# Fitting a nanobody to a Pleurotus lectin

How can a binder cover the oily parts of a surface without stranding the polar groups beside them? That is the problem posed by this site on a Pleurotus lectin, where strands and loops mix hydrophobic and charged side chains. Our binder is a nanobody, and both chains are numbered sequentially, without antibody conventions.

Target: MSYKFVVRVYQTNTNAFFKPVEASVYKAGTWANNDGEHILLLGYDTSAAIRLDAGSEHVVVFLGNHDKNVWCDIDTDIGGKSSAQLNMQYYDGQARERDRKKFQKSANITNKKARKFNVELVGDPSSHLLTANIIIH

Starting nanobody: DVQLVESGGGLVQPGGSLRLSCAASESLLNIGAMAWYRQGPGEQRELVAVIASDGDAFYADSVKGRFTISRDNAKNMVYLLMSNLRPEDTAVYYCNRGGRRPWGQGTQVTVSS

Structure prediction before any mutation:
Amino acid sequence: MSYKFVVRVYQTNTNAFFKPVEASVYKAGTWANNDGEHILLLGYDTSAAIRLDAGSEHVVVFLGNHDKNVWCDIDTDIGGKSSAQLNMQYYDGQARERDRKKFQKSANITNKKARKFNVELVGDPSSHLLTANIIIH
Amino acid sequence: DVQLVESGGGLVQPGGSLRLSCAASESLLNIGAMAWYRQGPGEQRELVAVIASDGDAFYADSVKGRFTISRDNAKNMVYLLMSNLRPEDTAVYYCNRGGRRPWGQGTQVTVSS
Repeated sequence: MSYKFVVRVYQTNTNAFFKPVEASVYKAGTWANNDGEHILLLGYDTSAAIRLDAGSEHVVVFLGNHDKNVWCDIDTDIGGKSSAQLNMQYYDGQARERDRKKFQKSANITNKKARKFNVELVGDPSSHLLTANIIIH
Repeated sequence: DVQLVESGGGLVQPGGSLRLSCAASESLLNIGAMAWYRQGPGEQRELVAVIASDGDAFYADSVKGRFTISRDNAKNMVYLLMSNLRPEDTAVYYCNRGGRRPWGQGTQVTVSS
């Protein structure tokens, strides 16, 4: 009945270490940690976010499902907004709703300090089991 | 659970080259990103390179320009081509998904004159 996302993080640089600092779910789901592995159990037609920080740098990754399909997105340089506030923007005609409907299976972004971030979703949406790979440069 | 088996290590002279191989027990299309790590004598394991499912590759600064990570999805293989090897590249090299247990046995690379 639910979707499961196994989240894996790769950090290739040596001048910063990003740590998870916030994890949220829009309407239905839960985040768990199993020996450092982030696992998202997500209900239908909703999404979750995980934020990682290294000092003043941060990245937020969004993972969701809609219409029996899955999507991801990524953002950085988000000012004072929480991951929960940003997650809400994918719904009810708000600013990110079109992005949710794209069903992106990968996304990337570069922050103001020229650091690159990638996310990819892997797996068949019909299995309800996905891997999300987050790559921080 | 995915099993990853490393091979291709050996003894080489400085400036030499080696290609490491990583065989996966499941389809790389279901796995996505794959990475090489290394652990030198008395050192912590460090990430060396990552290749995303679309083939985009990312490198630690210490190996950028000398190492190339690649993947062959049809053969379920990931490779690390190491060129212009230096003594400080001496380490056990591991392929892994996200730096988590279990780790394979790794493959030893020794760069020595």

The structures and binding effects described here are credible, but they are predictions and have not been measured.

## Round 1: G99N

Problem: What happens when Gly99, in the binder's CDR3, acquires a side chain?

Solution: G99N is predicted to be harmful. Neither residue holds a steady target contact, but neighbouring binder Arg100 loses its contacts with target Gly36 and approaches the like-charged target Arg8. The loop may need glycine's flexibility.

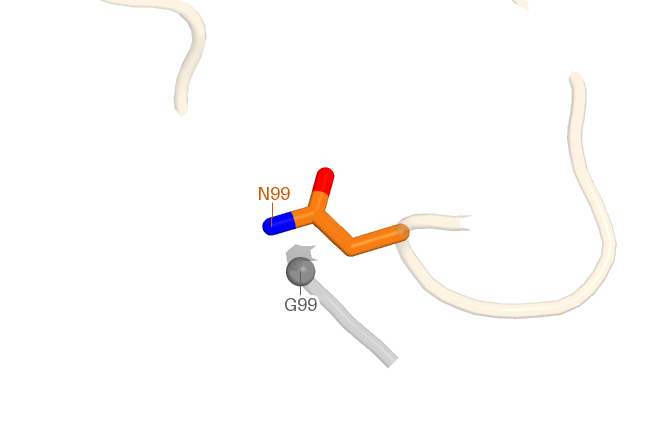
G99N with no target residue near enough to draw; close-ups show old side chains in gray, new ones in orange and target residues in blue. Throughout, dashed lines are the polar contacts of just the one model drawn; the text follows the consensus of the predictions, so the two can differ.

## Round 2: I31W

Problem: How does tryptophan fare at position 31 of CDR1?

Solution: The prediction is that I31W is harmful. Isoleucine only grazes target Val122, Thr131 and Asn133, whereas Trp31 makes a backbone hydrogen bond to Asn133. The bulky ring may cost more than that bond returns.

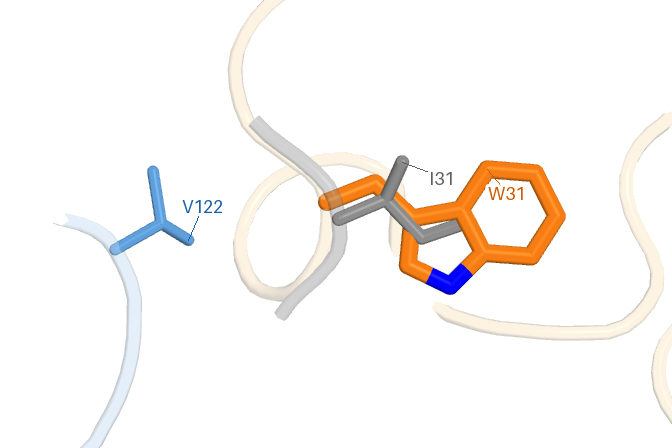
I31W beside target Val122.

## Round 3: L29F

Problem: And what about an aromatic ring at position 29 of the same loop?

Solution: L29F is also predicted to be harmful. Both residues merely brush target Val122, so the contacts leave the loss unexplained.

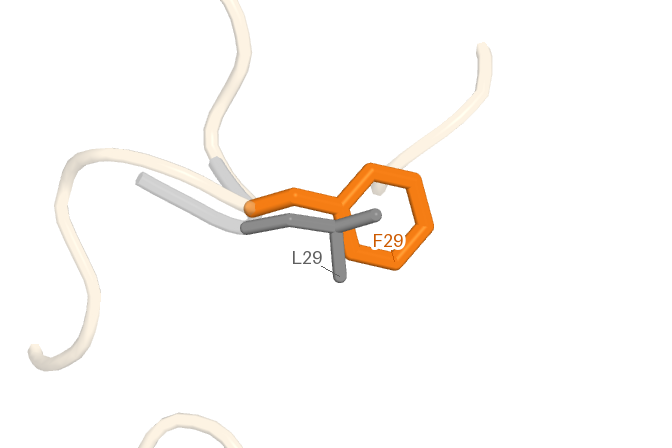
L29F, with no target residue within drawing range.

## Round 4: F58Q

Problem: What follows if CDR2 trades Phe58 for polar glutamine?

Solution: This substitution is predicted to be harmless. Phenylalanine rests against target Ile135 and His137, while glutamine lies against Thr12 and His137 and hydrogen-bonds to the latter. The new contacts seem to offset the lost hydrophobic packing. Phe58 stays.

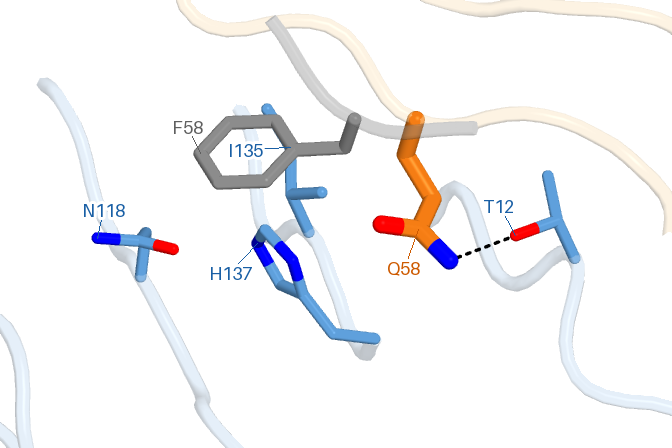
F58Q among target Thr12, Asn118, Ile135 and His137.

## Round 5: A52L

Problem: What does a larger hydrophobic residue do at CDR2 position 52?

Solution: A52L is expected to be harmful. Alanine scarcely reaches target Glu120 and Ile135, and leucine presses against both, plus Asn118. It probably covers polar groups without giving them a partner.

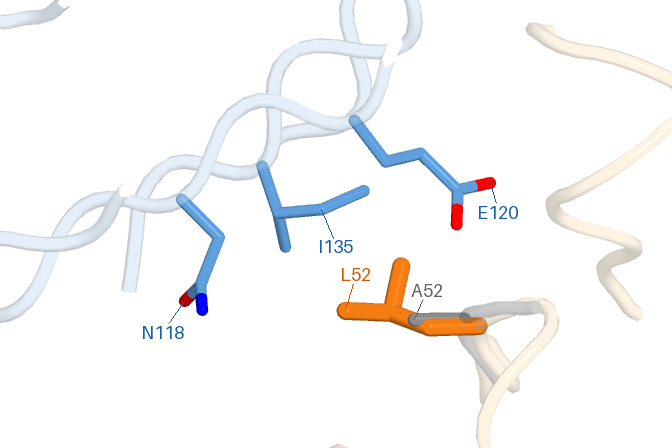
A52L with target Asn118, Glu120 and Ile135.

## Round 6: A35D

Problem: How is aspartate received at position 35, at the end of CDR1?

Solution: It is predicted to be very harmful. Ala35 sits against target Tyr10, but with Asp35 no reliable binding arrangement emerges. Burying a charge beside that ring is probably costly.

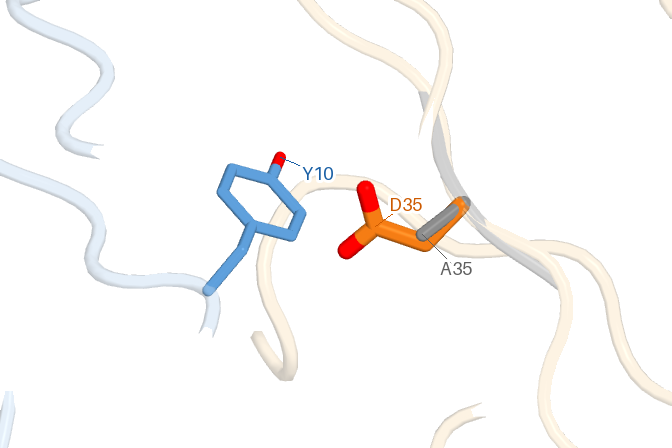
A35D near target Tyr10, with the variant laid onto the earlier design's pose.

## Round 7: F58N

Problem: How does the shorter amide, asparagine, compare with Phe58?

Solution: F58N is predicted to be harmless, and is not kept. Like glutamine, it exchanges target Ile135 for Thr12 and hydrogen-bonds to His137. Binder Asp61 also meets target Thr14, with no net benefit.

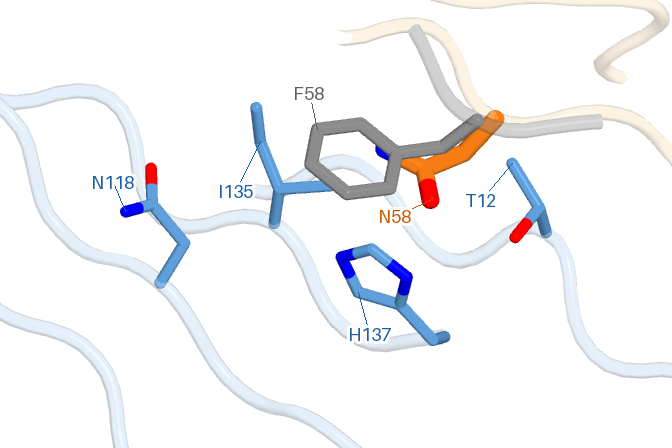
F58N among target Thr12, Asn118, Ile135 and His137.

## Round 8: A52N

Problem: What does asparagine do in place of Ala52?

Solution: A52N is predicted to be helpful and joins the best design so far. Where alanine hardly meets the target, Asn52 hydrogen-bonds to target Asn118. Leucine is similar in size, so the advantage likely lies in polar pairing.

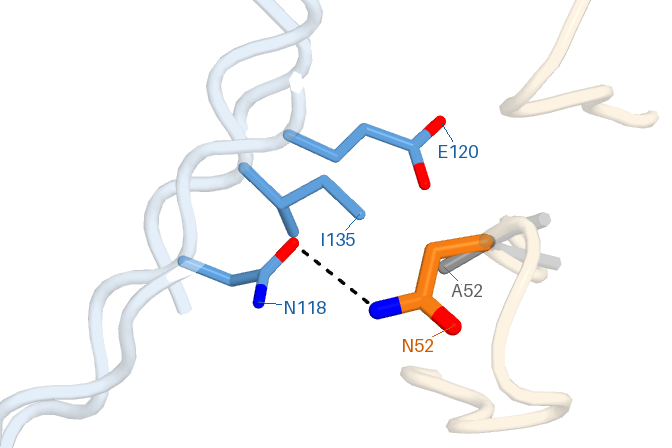
A52N with target Asn118, Glu120 and Ile135.

## Round 9: F58H

Problem: With Asn52 in place, what if histidine replaces Phe58?

Solution: The modelled effect is very harmful. Phenylalanine's packing against target Ile135 and His137 gives way to a complex that cannot be placed with confidence. Polarity alone is an unlikely cause, since both amides are tolerated in earlier rounds. The reason remains unclear.

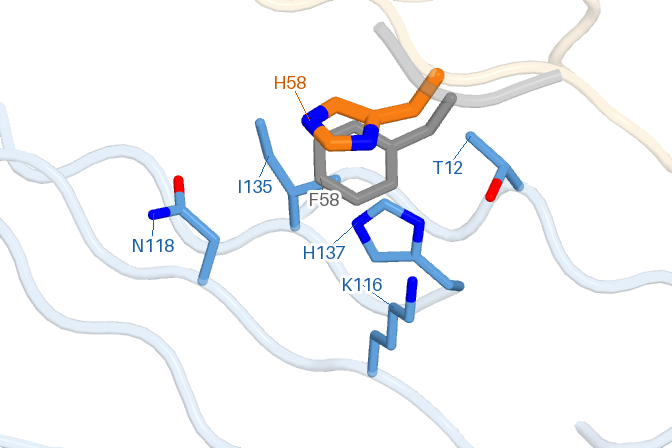
F58H with target Thr12, Lys116, Asn118, Ile135 and His137.

## Round 10: S53N

Problem: Does it matter which polar residue occupies CDR2 position 53?

Solution: S53N is predicted to be harmful. Serine hydrogen-bonds to target Glu120 through both backbone and side chain, but asparagine keeps only the backbone bond. The short hydroxyl apparently suits that carboxylate better.

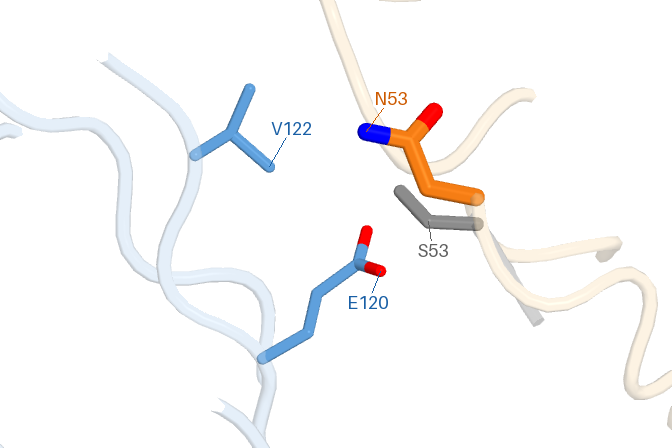
S53N beside target Glu120 and Val122.

## Round 11: F58I

Problem: How does branched, aliphatic isoleucine perform at position 58?

Solution: F58I is predicted to be helpful, and we carry it forward. Isoleucine retains phenylalanine's contacts with target Ile135 and His137 and adds Tyr10, Gln11 and Thr12, suggesting a better match in shape. Binder Asn52 now settles against target Glu120 and Ile135, and binder Asp56 hydrogen-bonds to His137. Binder Arg97 stops pressing on target Arg8.

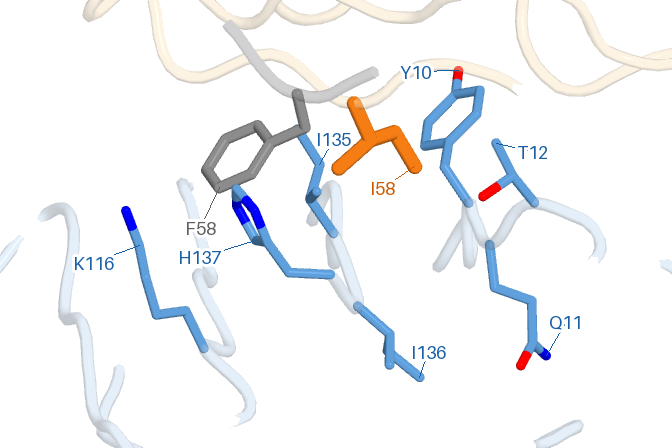
F58I with target Tyr10, Gln11, Thr12, Lys116, Ile135, Ile136 and His137.

## Round 12: M34V

Problem: What comes of shortening Met34, in CDR1, to valine?

Solution: Predicted to be helpful, M34V enters the best design so far. Neither residue makes lasting contact with the target, so contacts cannot explain the gain. This position usually faces the nanobody's core, where valine might steady the neighbouring Ala33 and Ala35.

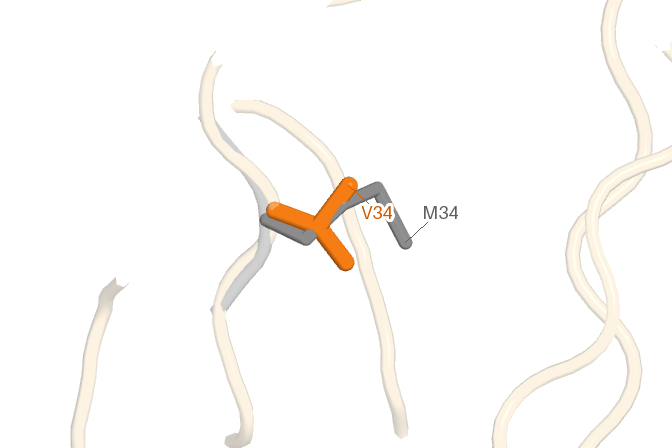
M34V, with no target residue close enough to show.

## Round 13: A33G

Problem: What if CDR1 loses the methyl group of Ala33?

Solution: A33G is predicted to be very harmful. Alanine nestles against target Tyr10 and Asn133, and its backbone hydrogen-bonds to Glu120. Glycine only skims these residues, and binder Val50 loses its packing with target Ile135. The methyl seems to help seat the surrounding interface.

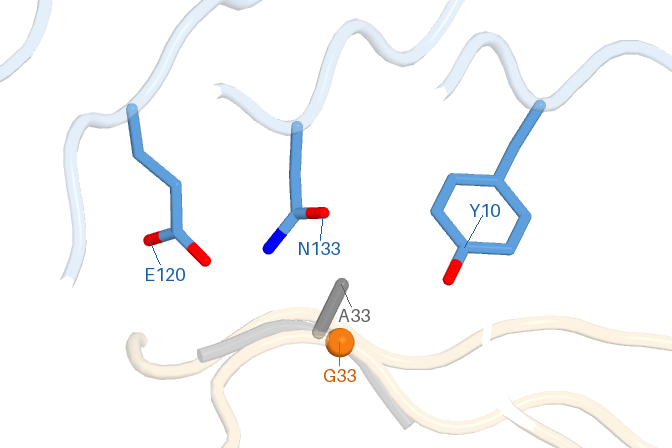
A33G with target Tyr10, Glu120 and Asn133.

## Round 14: I31M

Problem: How does flexible methionine compare with Ile31?

Solution: The swap is expected to be harmless. Both residues lightly touch target Val122 and Asn133. This edge position seems to accept a moderate aliphatic chain more readily than tryptophan. Ile31 remains.

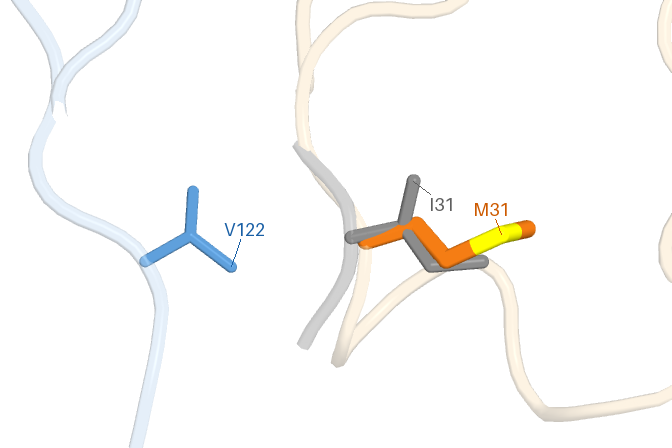
I31M beside target Val122.

## Round 15: D56N

Problem: What is the effect of neutralizing Asp56 in CDR2?

Solution: D56N is predicted to be harmless. Aspartate forms a salt bridge with target Lys116 and a hydrogen bond with His137, while asparagine instead leans on Asn118. Exposed polar contacts compete with water, which may explain the small stakes. We keep Asp56.

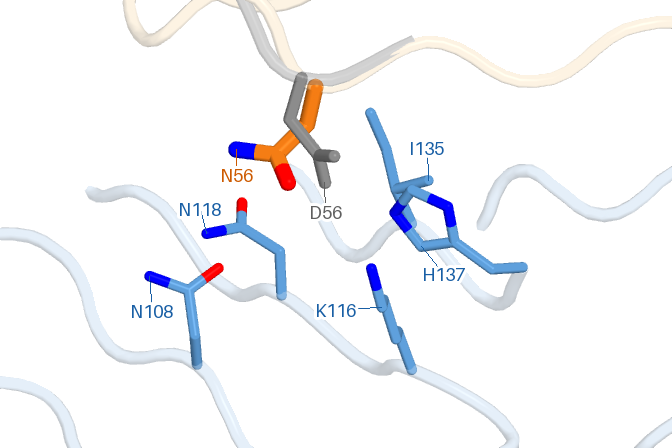
D56N with target Asn108, Lys116, Asn118, Ile135 and His137.

## Round 16: A33K

Problem: What happens with a long, charged lysine at position 33?

Solution: The prediction for A33K is very harmful. The nanobody adopts a different pose, leaving alanine's contacts with target Tyr10, Glu120 and Asn133. Lys33 instead forms a salt bridge with target Asp75 and a hydrogen bond to the Thr76 backbone. The original niche probably cannot hold it.

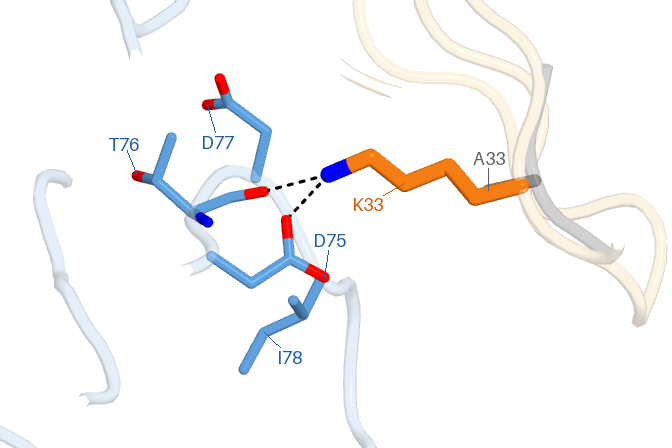
A33K with target Asp75, Thr76, Asp77 and Ile78, with the old binder laid onto the new pose.

## Round 17: A57L

Problem: What does leucine change at CDR2 position 57?

Solution: A57L is predicted to be harmless, and is not adopted. Either residue just grazes target His137. Binder Asp54 nears the like-charged target Glu120, and binder Arg100 loses its hydrogen bond to the target Asp35 backbone, with no evident net cost.

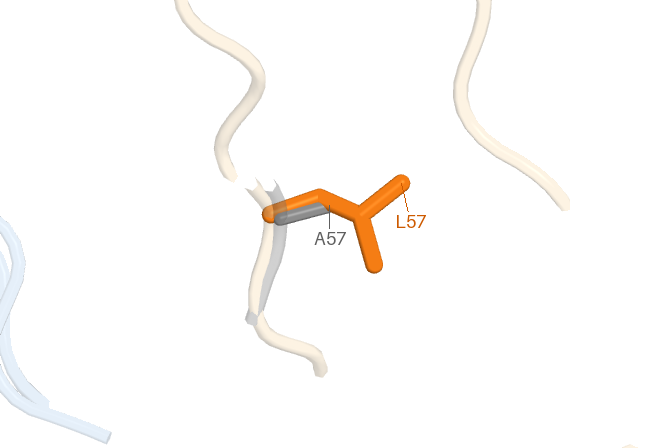
A57L, with no target residue near enough to appear.

## What this target wants

The best design overall carries M34V+A52N+F58I. Its modelled interface is confident, and it is predicted to be far better than the start.

Final nanobody: DVQLVESGGGLVQPGGSLRLSCAASESLLNIGAVAWYRQGPGEQRELVAVINSDGDAIYADSVKGRFTISRDNAKNMVYLLMSNLRPEDTAVYYCNRGGRRPWGQGTQVTVSS

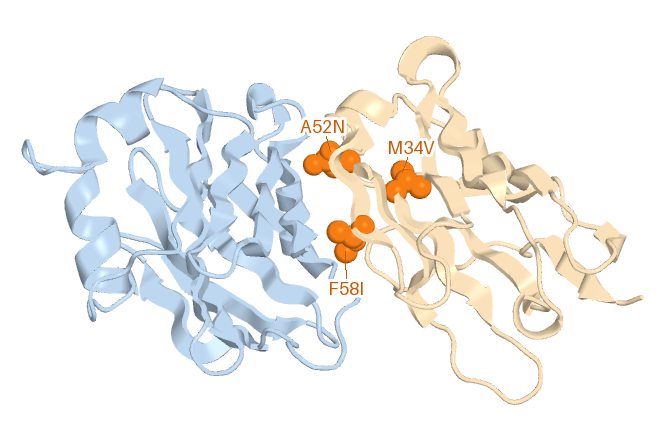
The final complex, with the target pale blue, the binder pale orange and the side chains that differ from the start as orange spheres.

The predictions favor a close, nonpolar fit around target Tyr10 and Ile135. Binder Ala33 and Ala35 supply small methyl groups, Val50 touches both target residues, and Ile58 spans from Tyr10 to His137. Behind the contact surface, valine is preferred to methionine at binder position 34.

Alongside this patch, they favor short polar side chains with matched partners: binder Asn52 for target Asn118, and binder Ser53 for target Glu120. In CDR3, the backbone of Gly98 hydrogen-bonds to target Tyr10, and glycine is preferred to asparagine at 99. Binder positions 56 and 57 appear more forgiving.

The predictions argue against aspartate at binder position 35, glycine or lysine at 33, leucine at 52, asparagine at 53, histidine at 58, and the aromatic rings tried at 29 and 31. Added contact appears to pay only when its size and polarity suit the surface beneath it.